Mutational analysis of a nanobody against a PilZ domain-containing protein

The target was a PilZ domain-containing protein from Methylobacterium.

Target sequence: MTEDRRGAFRKNAFTFGTLLLACGEVGCLVWDATETGAQIEVENDQAVPDRFPIRLTDGADPRKAAVAWRKSRRIGVAFEG

Starting nanobody (VHH), numbered sequentially: EVQLVESGGGLVQPGGSLRLSCAASGFIDEESIMSWVRQAPGKGLEWVATIILLVGRKDYVDSVKGRFTISRDNAKKSLYLQMNSLRAEDTAVYYCAKEYYNSGRIDSRGQGTLVTVSS

Co-folded model of the target and the binder:
């Protein structure tokens, strides 16, 4: 079941996730997720607190995440629990 | 079901510019991945540019980097491709396309708009 013949036809390297913030649900991309952490990507200038629940995929239970680092649109998080 | 309609193609000289538009009817989920793809005469489809709507991430094929810009309007009703410094090799029918989930496969596309770059 191979895909469209676009040249560098990307297999996705991310999933769509959701940050559960005080201001409401905020969408993100989840890169490089492991059992203990992930890199996420948000829209430019999106405020993200140091700790927040995150849903790593549609329908998943929220997990507690803590920011380990921030660089531009990318945020490294560690899961707490 | 979303219907996509491309417009803005035409005949232009090398070095010129065109702005392609893609109008969507119906709802496009913010978790959508939208792309421009093109097909030159006698060739297969070539991916040109992608925007991941949820976060505004943009990616381009190397041959158009610095010359083409994918975007969408503030009302999130239209997708655009601004094409600058056009070359003969950019001659193609350009299609606006929506991916099937996050698969990299085209779910829907419009009828296309022809761009001809010729002296």
């Amino acid at each position: 079941m191979t895909e469209d013949r676009r040249g560098a036809f990307r297999k996705n390297a991310f999933t769509f996730g959701t940050l559960l913030l005080a201001c409401g649900e905020v969408g993100c991309l989840v890169w490089d997720a492991t059992e203990t952490g992930a890199q996420i990507e948000v829209e430019n200038d999106q405020a993200v607190p140091d700790r927040f629940p995150i849903r790593l995929t549609d329908g998943a239970d929220p997990r507690k995440a803590a920011v380990a680092w921030r660089k531009s649109r990318r945020i490294g998080v560690a899961f707490e629990g | 079901e979303v219907q996509l309609v491309e417009s803005g193609g035409g005949l232009v000289q090398p070095g010129g510019s065109l702005r392609l538009s893609c109008a969507a009817s119906g709802f496009i989920d913010e978790e959508s991945i939208m792309s421009w793809v093109r097909q030159a005469p006698g060739k297969g489809l070539e991916w040109v540019a992608t925007i991941i709507l949820l976060v505004g991430r943009k990616d381009y094929v190397d041959s158009v980097k610095g010359r083409f810009t994918i975007s969408r309007d503030n009302a999130k009703k239209s997708l655009y491709l601004q094409m600058n410094s056009l070359r003969a090799e950019d001659t193609a029918v350009y299609y606006c396309a929506k991916e099937y989930y996050n698969s990299g496969r085209i779910d829907s596309r419009g009828q296309g708009t022809l761009v001809t770059v010729s002296s």

All structures and binding effects were predictions from computer-modelled interfaces, not measurements.

Design 1. The CDR2 mutation R57H was computed to be favorable and became the baseline, the best design so far. Arginine had formed a salt bridge with target E41 but lay near the positive target residues R10 and R74. Histidine hydrogen-bonded to E41 and packed against target L29 and W31, probably easing repulsion while improving the fit. The pose shifted, bringing binder V55 against target E41 and breaking a salt bridge between binder D59 and target R10.

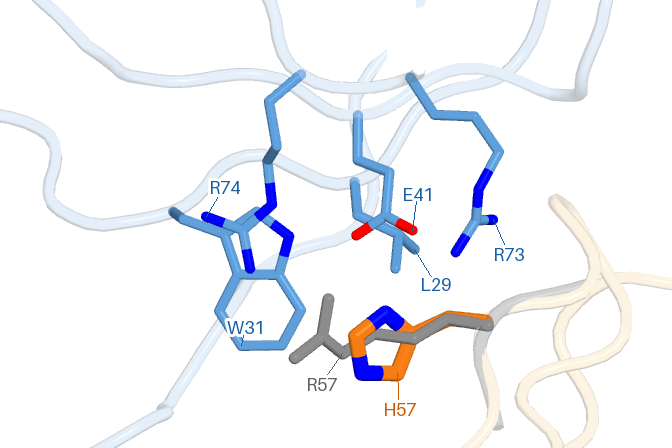
R57H near target L29, W31, E41 and R74, with the old side chain gray, the new one orange and target residues blue. Each close-up shows one of several predicted models, with close polar atoms joined by dashes; only those that persist from model to model count as bonds in the text.

Design 2. V55G in CDR2 was computed to be strongly unfavorable and was discarded. Valine had rested against target C28, L29, E41 and V42, with a backbone hydrogen bond to target R73. The variant could not be placed reliably, suggesting a need for valine's packing or its more restrained backbone.

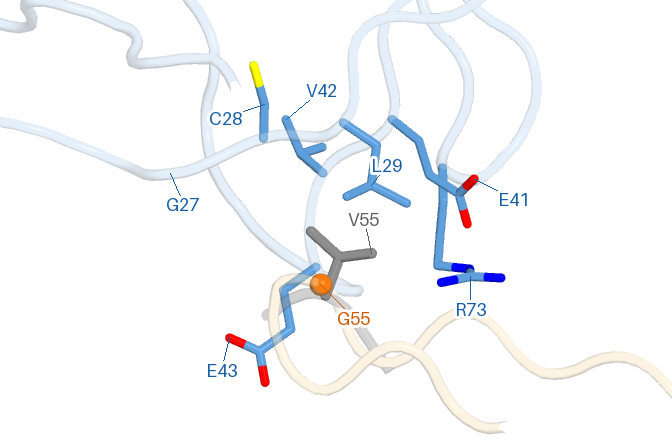
V55G overlaid on the baseline pose, beside target C28, L29, E41 and V42.

Design 3. In CDR1, E31R was computed to be favorable and was carried forward. Both side chains lay against target F16, but arginine added a salt bridge with target D58, so the gain plausibly came from complementary charge. Framework V37 also picked up contact with target F9.

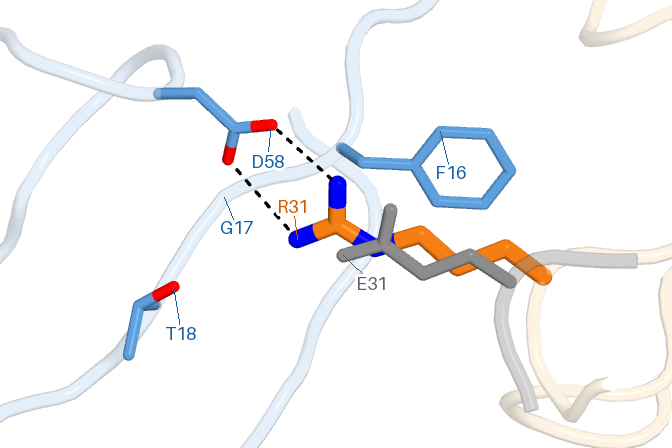
E31R with target F16, T18 and D58.

Design 4. D59I in CDR2 was computed to be about neutral, and the baseline stood. Aspartate's salt bridge with target R10, present again in the baseline model, gave way to nonpolar contact with target F9, while binder V37 lost its contact with that ring. These changes may have offset one another.

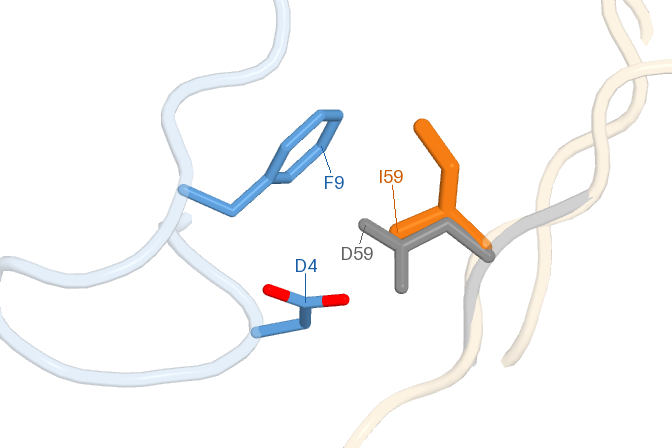
D59I near target D4 and F9, with the earlier binder overlaid on the new pose.

Design 5. The CDR3 mutation S103T made little computed difference and was not kept. Serine's backbone had hydrogen-bonded to target R6, whereas threonine made no consistent contact, and binder V37 left target F9. Neither interaction appeared essential.

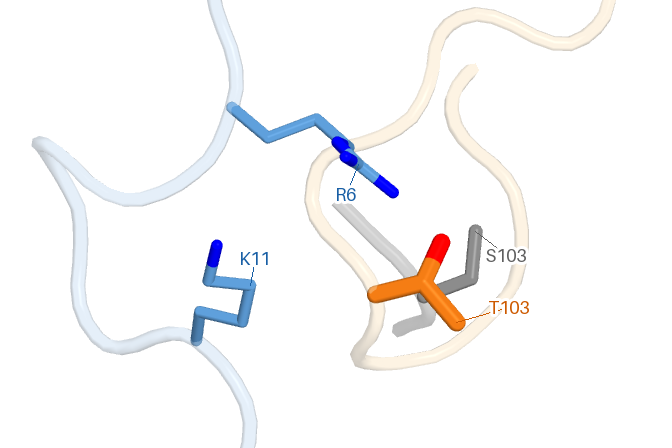
S103T with target R6 and K11.

Design 6. R31V/E99F/G104D was computed to be unfavorable and was dropped. Binder V31 still met target F16 but could not pair with target D58. In CDR3, F99 settled against target F9, and position 104 remained marginal. The pose moved, bringing binder Y101 to target F14 and parting binder V37 from F9. The missing salt bridge was a plausible cost, although no mutation was isolated.

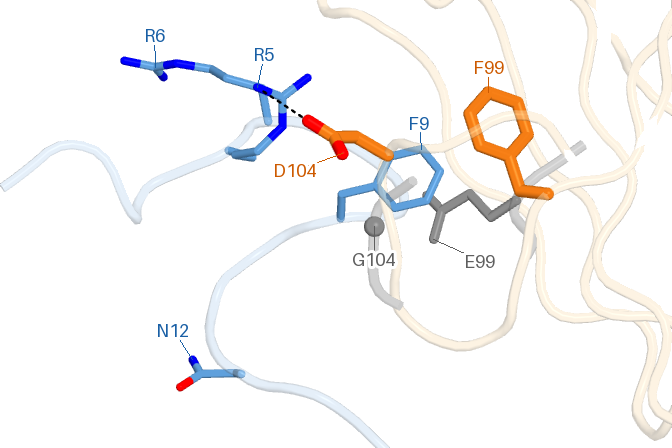
G104D and E99F among target R5, R6, F9 and N12.

Design 7. D29G/I106T, spanning CDR1 and CDR3, was computed to be favorable and became the baseline. Binder position 29 had no persistent contact before or after. Position 106 gave up packing with target E3, R5 and F9 and a backbone hydrogen bond to E3, and binder V37 also lost F9. In the shifted pose, however, binder Y101 packed against target F14 and hydrogen-bonded to its backbone. This may have outweighed the losses, but neither mutation could be credited alone.

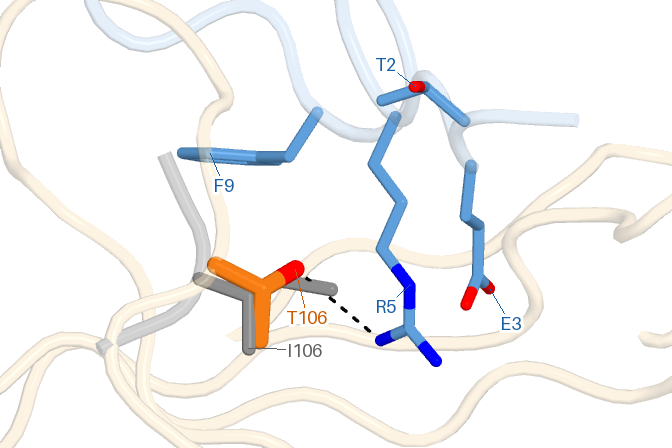
I106T beside target E3, R5 and F9.

Design 8. Together, T50A/V55N/S103L were computed to be strongly unfavorable and were rejected. Binder T50 had touched target F9, V55 had covered the patch around target C28 and L29, and S103 had no regular partner. No reliable pose emerged. A polar amide may have suited that largely nonpolar patch poorly, though the other mutations could have contributed.

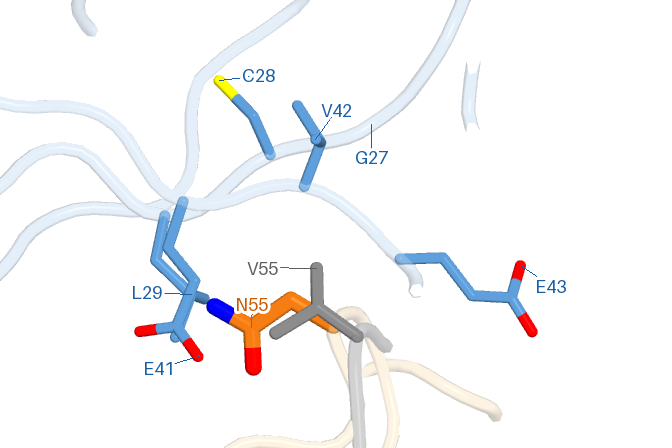
V55N superimposed on the baseline pose, near target C28, L29, E41 and V42.

Design 9. E99I/Y100D/T106I in CDR3 was computed to be favorable and was adopted, restoring the original I106. As the pose shifted, position 99 exchanged a salt bridge with target K11 for packing against target F9. Neither binder D100 nor I106 engaged the target consistently. Covering the aromatic ring with isoleucine offered a likely explanation, but E99I was not tested alone.

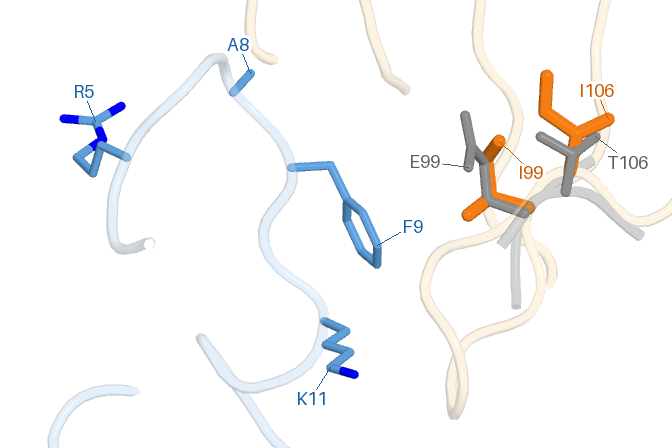
E99I and T106I with target R5, A8, F9 and K11.

Design 10. R31S/I33T/Y101L was computed to be highly unfavorable, leaving the baseline unchanged. Binder R31 had engaged target F16 and D58, I33 had contacted target F9, and Y101 had lain against target F14 and F16. The variant had no dependable pose. Removing a charge, a nonpolar surface and an aromatic ring at once probably weakened several contacts, in unknown proportions.

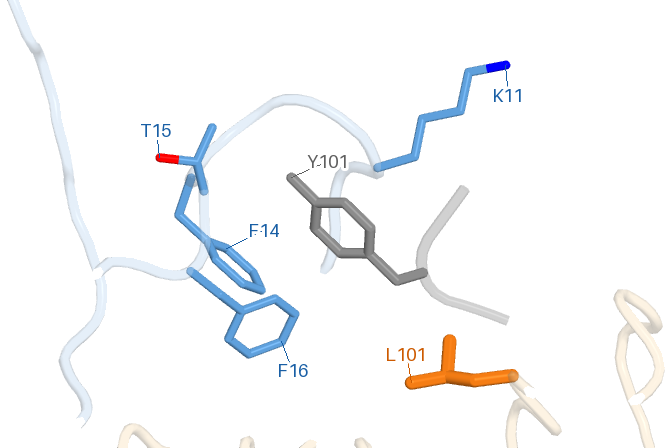
Y101L overlaid on the baseline pose, beside target F14, T15 and F16.

Design 11. On the current baseline, S103T was computed to be essentially neutral and was not retained. Neither side chain held a steady contact, and a new contact between binder Y101 and target F9 brought no evident benefit.

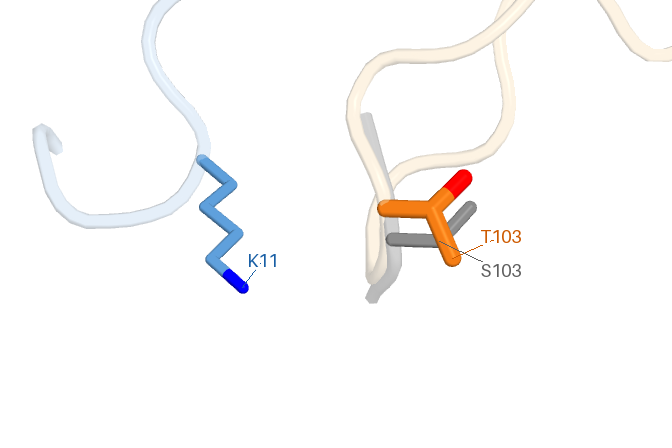
S103T near target K11.

Design 12. L54R in CDR2 was computed to be unfavorable, so leucine stayed. It had fitted against target F16, G27 and C28. Arginine contacted target F16 and L29 and hydrogen-bonded to target T18 and the backbones of G17 and C28. Those bonds perhaps failed to repay the cost of taking a charged group out of water.

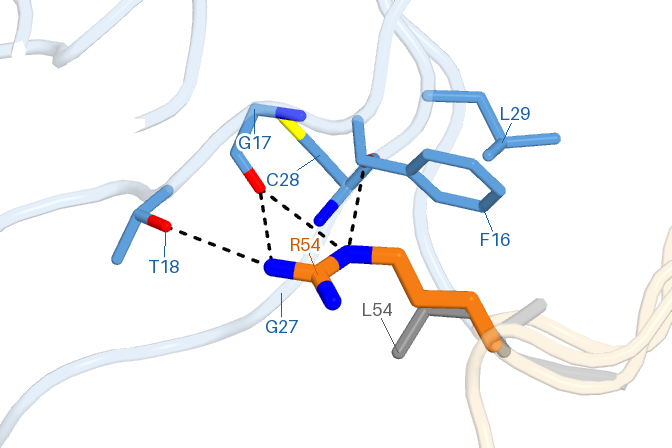
L54R among target F16, G17, T18, G27, C28 and L29.

Design 13. The combination I28T/H57R/I99E was computed to be strongly unfavorable and was set aside. Binder position 28 stayed out of contact. R57 regained its salt bridge with target E41 but again approached positive target R74, while position 99 lost target F9. The altered pose also separated binder I33 from F9 and binder V55 from E41. The result agreed with designs 1 and 9 without apportioning the loss.

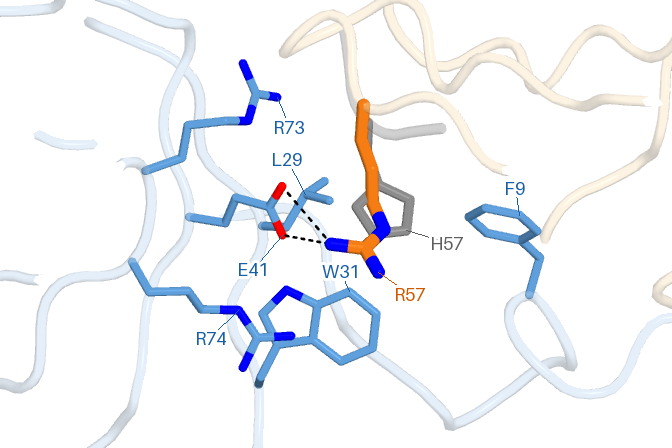
H57R with target F9, L29, W31, E41 and R74.

Design 14. E30R/N102D produced no appreciable computed change and was not carried forward. R30 in CDR1 only grazed target E43, and D102 in CDR3 replaced a glancing contact with a backbone hydrogen bond to target K11. Neither formed a salt bridge despite the nearby opposite charges, which may explain the lack of gain.

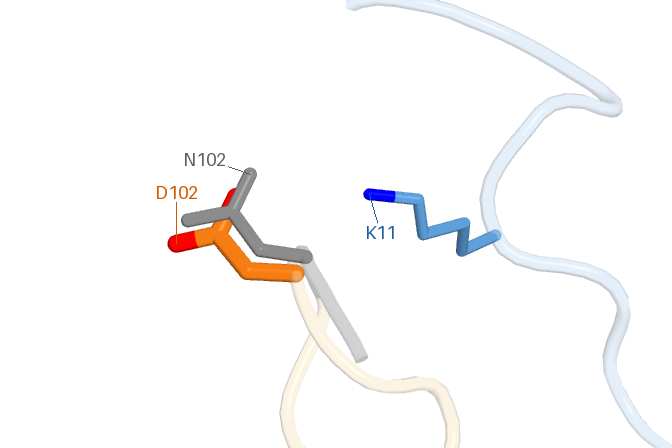
N102D beside target K11.

Design 15. D59L/Y101V was computed to be highly unfavorable and was discarded. Binder position 59 lost its faint contact with target A8, and the pose moved. Binder V101 still reached target F16 but lacked tyrosine's packing and hydrogen bond at target F14. That loss was a likely contributor, although an effect of D59L could not be excluded.

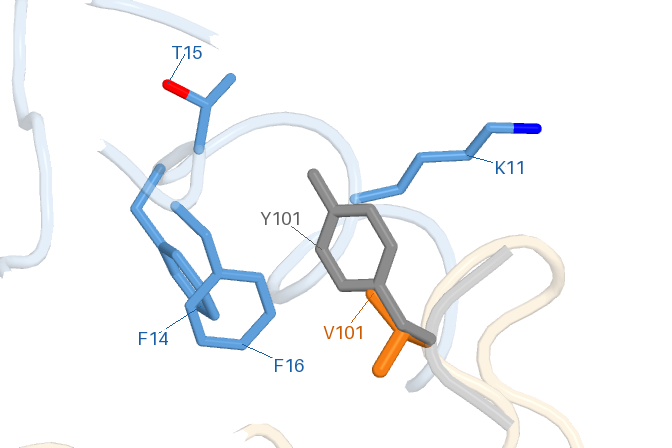
Y101V with target K11, F14 and F16.

Design 16. The single mutation R31N was computed to be unfavorable, and arginine was retained. Asparagine preserved contact with target F16 but, being short and uncharged, lost the salt bridge to target D58. With design 3, this supported the charge pair as arginine's advantage.

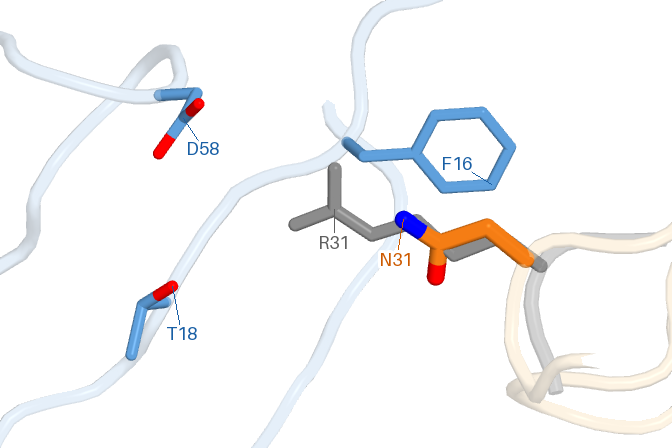
R31N near target F16, T18 and D58.

Design 17. G29S/V55G was computed to be strongly unfavorable and was rejected. Binder position 29 still had no stable partner. In a shifted pose, G55 made a backbone hydrogen bond to target R73 but lost valine's packing with target C28, L29, E41 and V42. Since V55G alone had fared similarly in design 2, it was the probable cause.

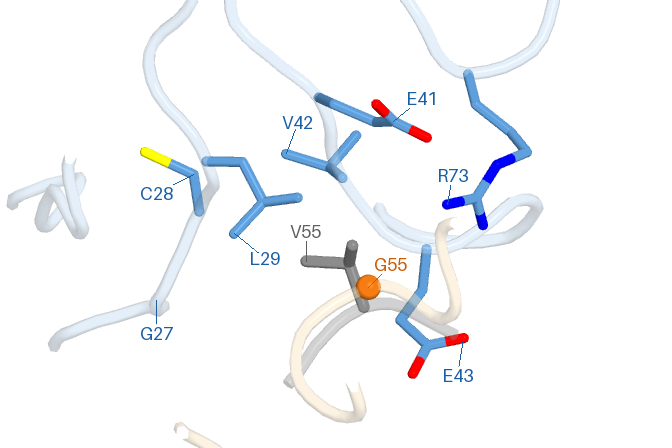
V55G among target C28, L29, E41, V42 and R73.

Design 18. D59F was computed to be strongly unfavorable, and the baseline was kept. Aspartate had only brushed target A8, yet the variant yielded no trustworthy pose, so the contacts did not explain the result. Because isoleucine had been tolerated on an earlier baseline, the ring's bulk was one possible cause.

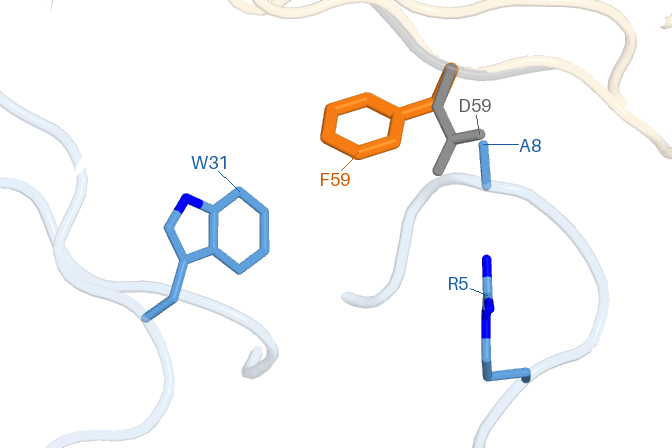
D59F superimposed on the baseline pose, near target R5, A8 and W31.

Design 9 was the best overall. It carried D29G/E31R/R57H/E99I/Y100D, had a confidently modelled interface and was computed to be far more favorable than the start.

Final sequence: EVQLVESGGGLVQPGGSLRLSCAASGFIGERSIMSWVRQAPGKGLEWVATIILLVGHKDYVDSVKGRFTISRDNAKKSLYLQMNSLRAEDTAVYYCAKIDYNSGRIDSRGQGTLVTVSS

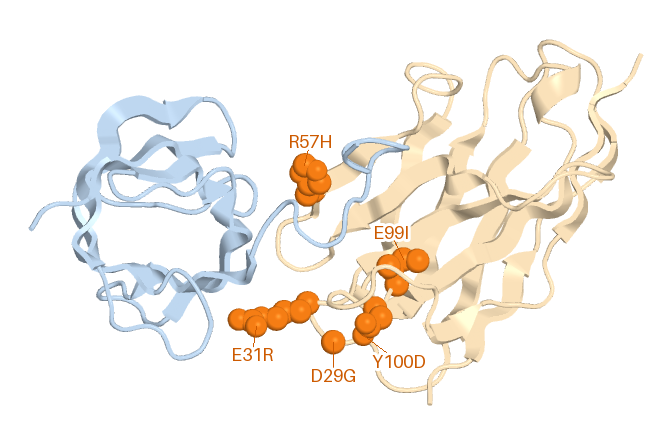
The final complex, with the target pale blue, the binder pale orange and side chains that differ from the start as orange spheres.

The predictions favored a largely nonpolar CDR2 against the target's strands, with I52 on target F14, F16 and L29, L54 on target F16, G27 and C28, and V55 on target C28, L29, E41 and V42. Tyrosine at binder position 101 covered target F14 and F16 and hydrogen-bonded to the F14 backbone. Aliphatic binder residues I33 and I99 met target loop residue F9, and framework W47 lay against target G7 and A8. Support for positions 33, 99 and 101 came only from combined mutations, and 47 and 52 were never varied.

Around this core, the models preferred a long, positive side chain at binder position 31 to reach target D58, and histidine at 57 to engage target E41 without placing a full positive charge near target R74. They disfavored glycine at 55, arginine at 54 or 57, phenylalanine at 59 and loss of the positive charge at 31.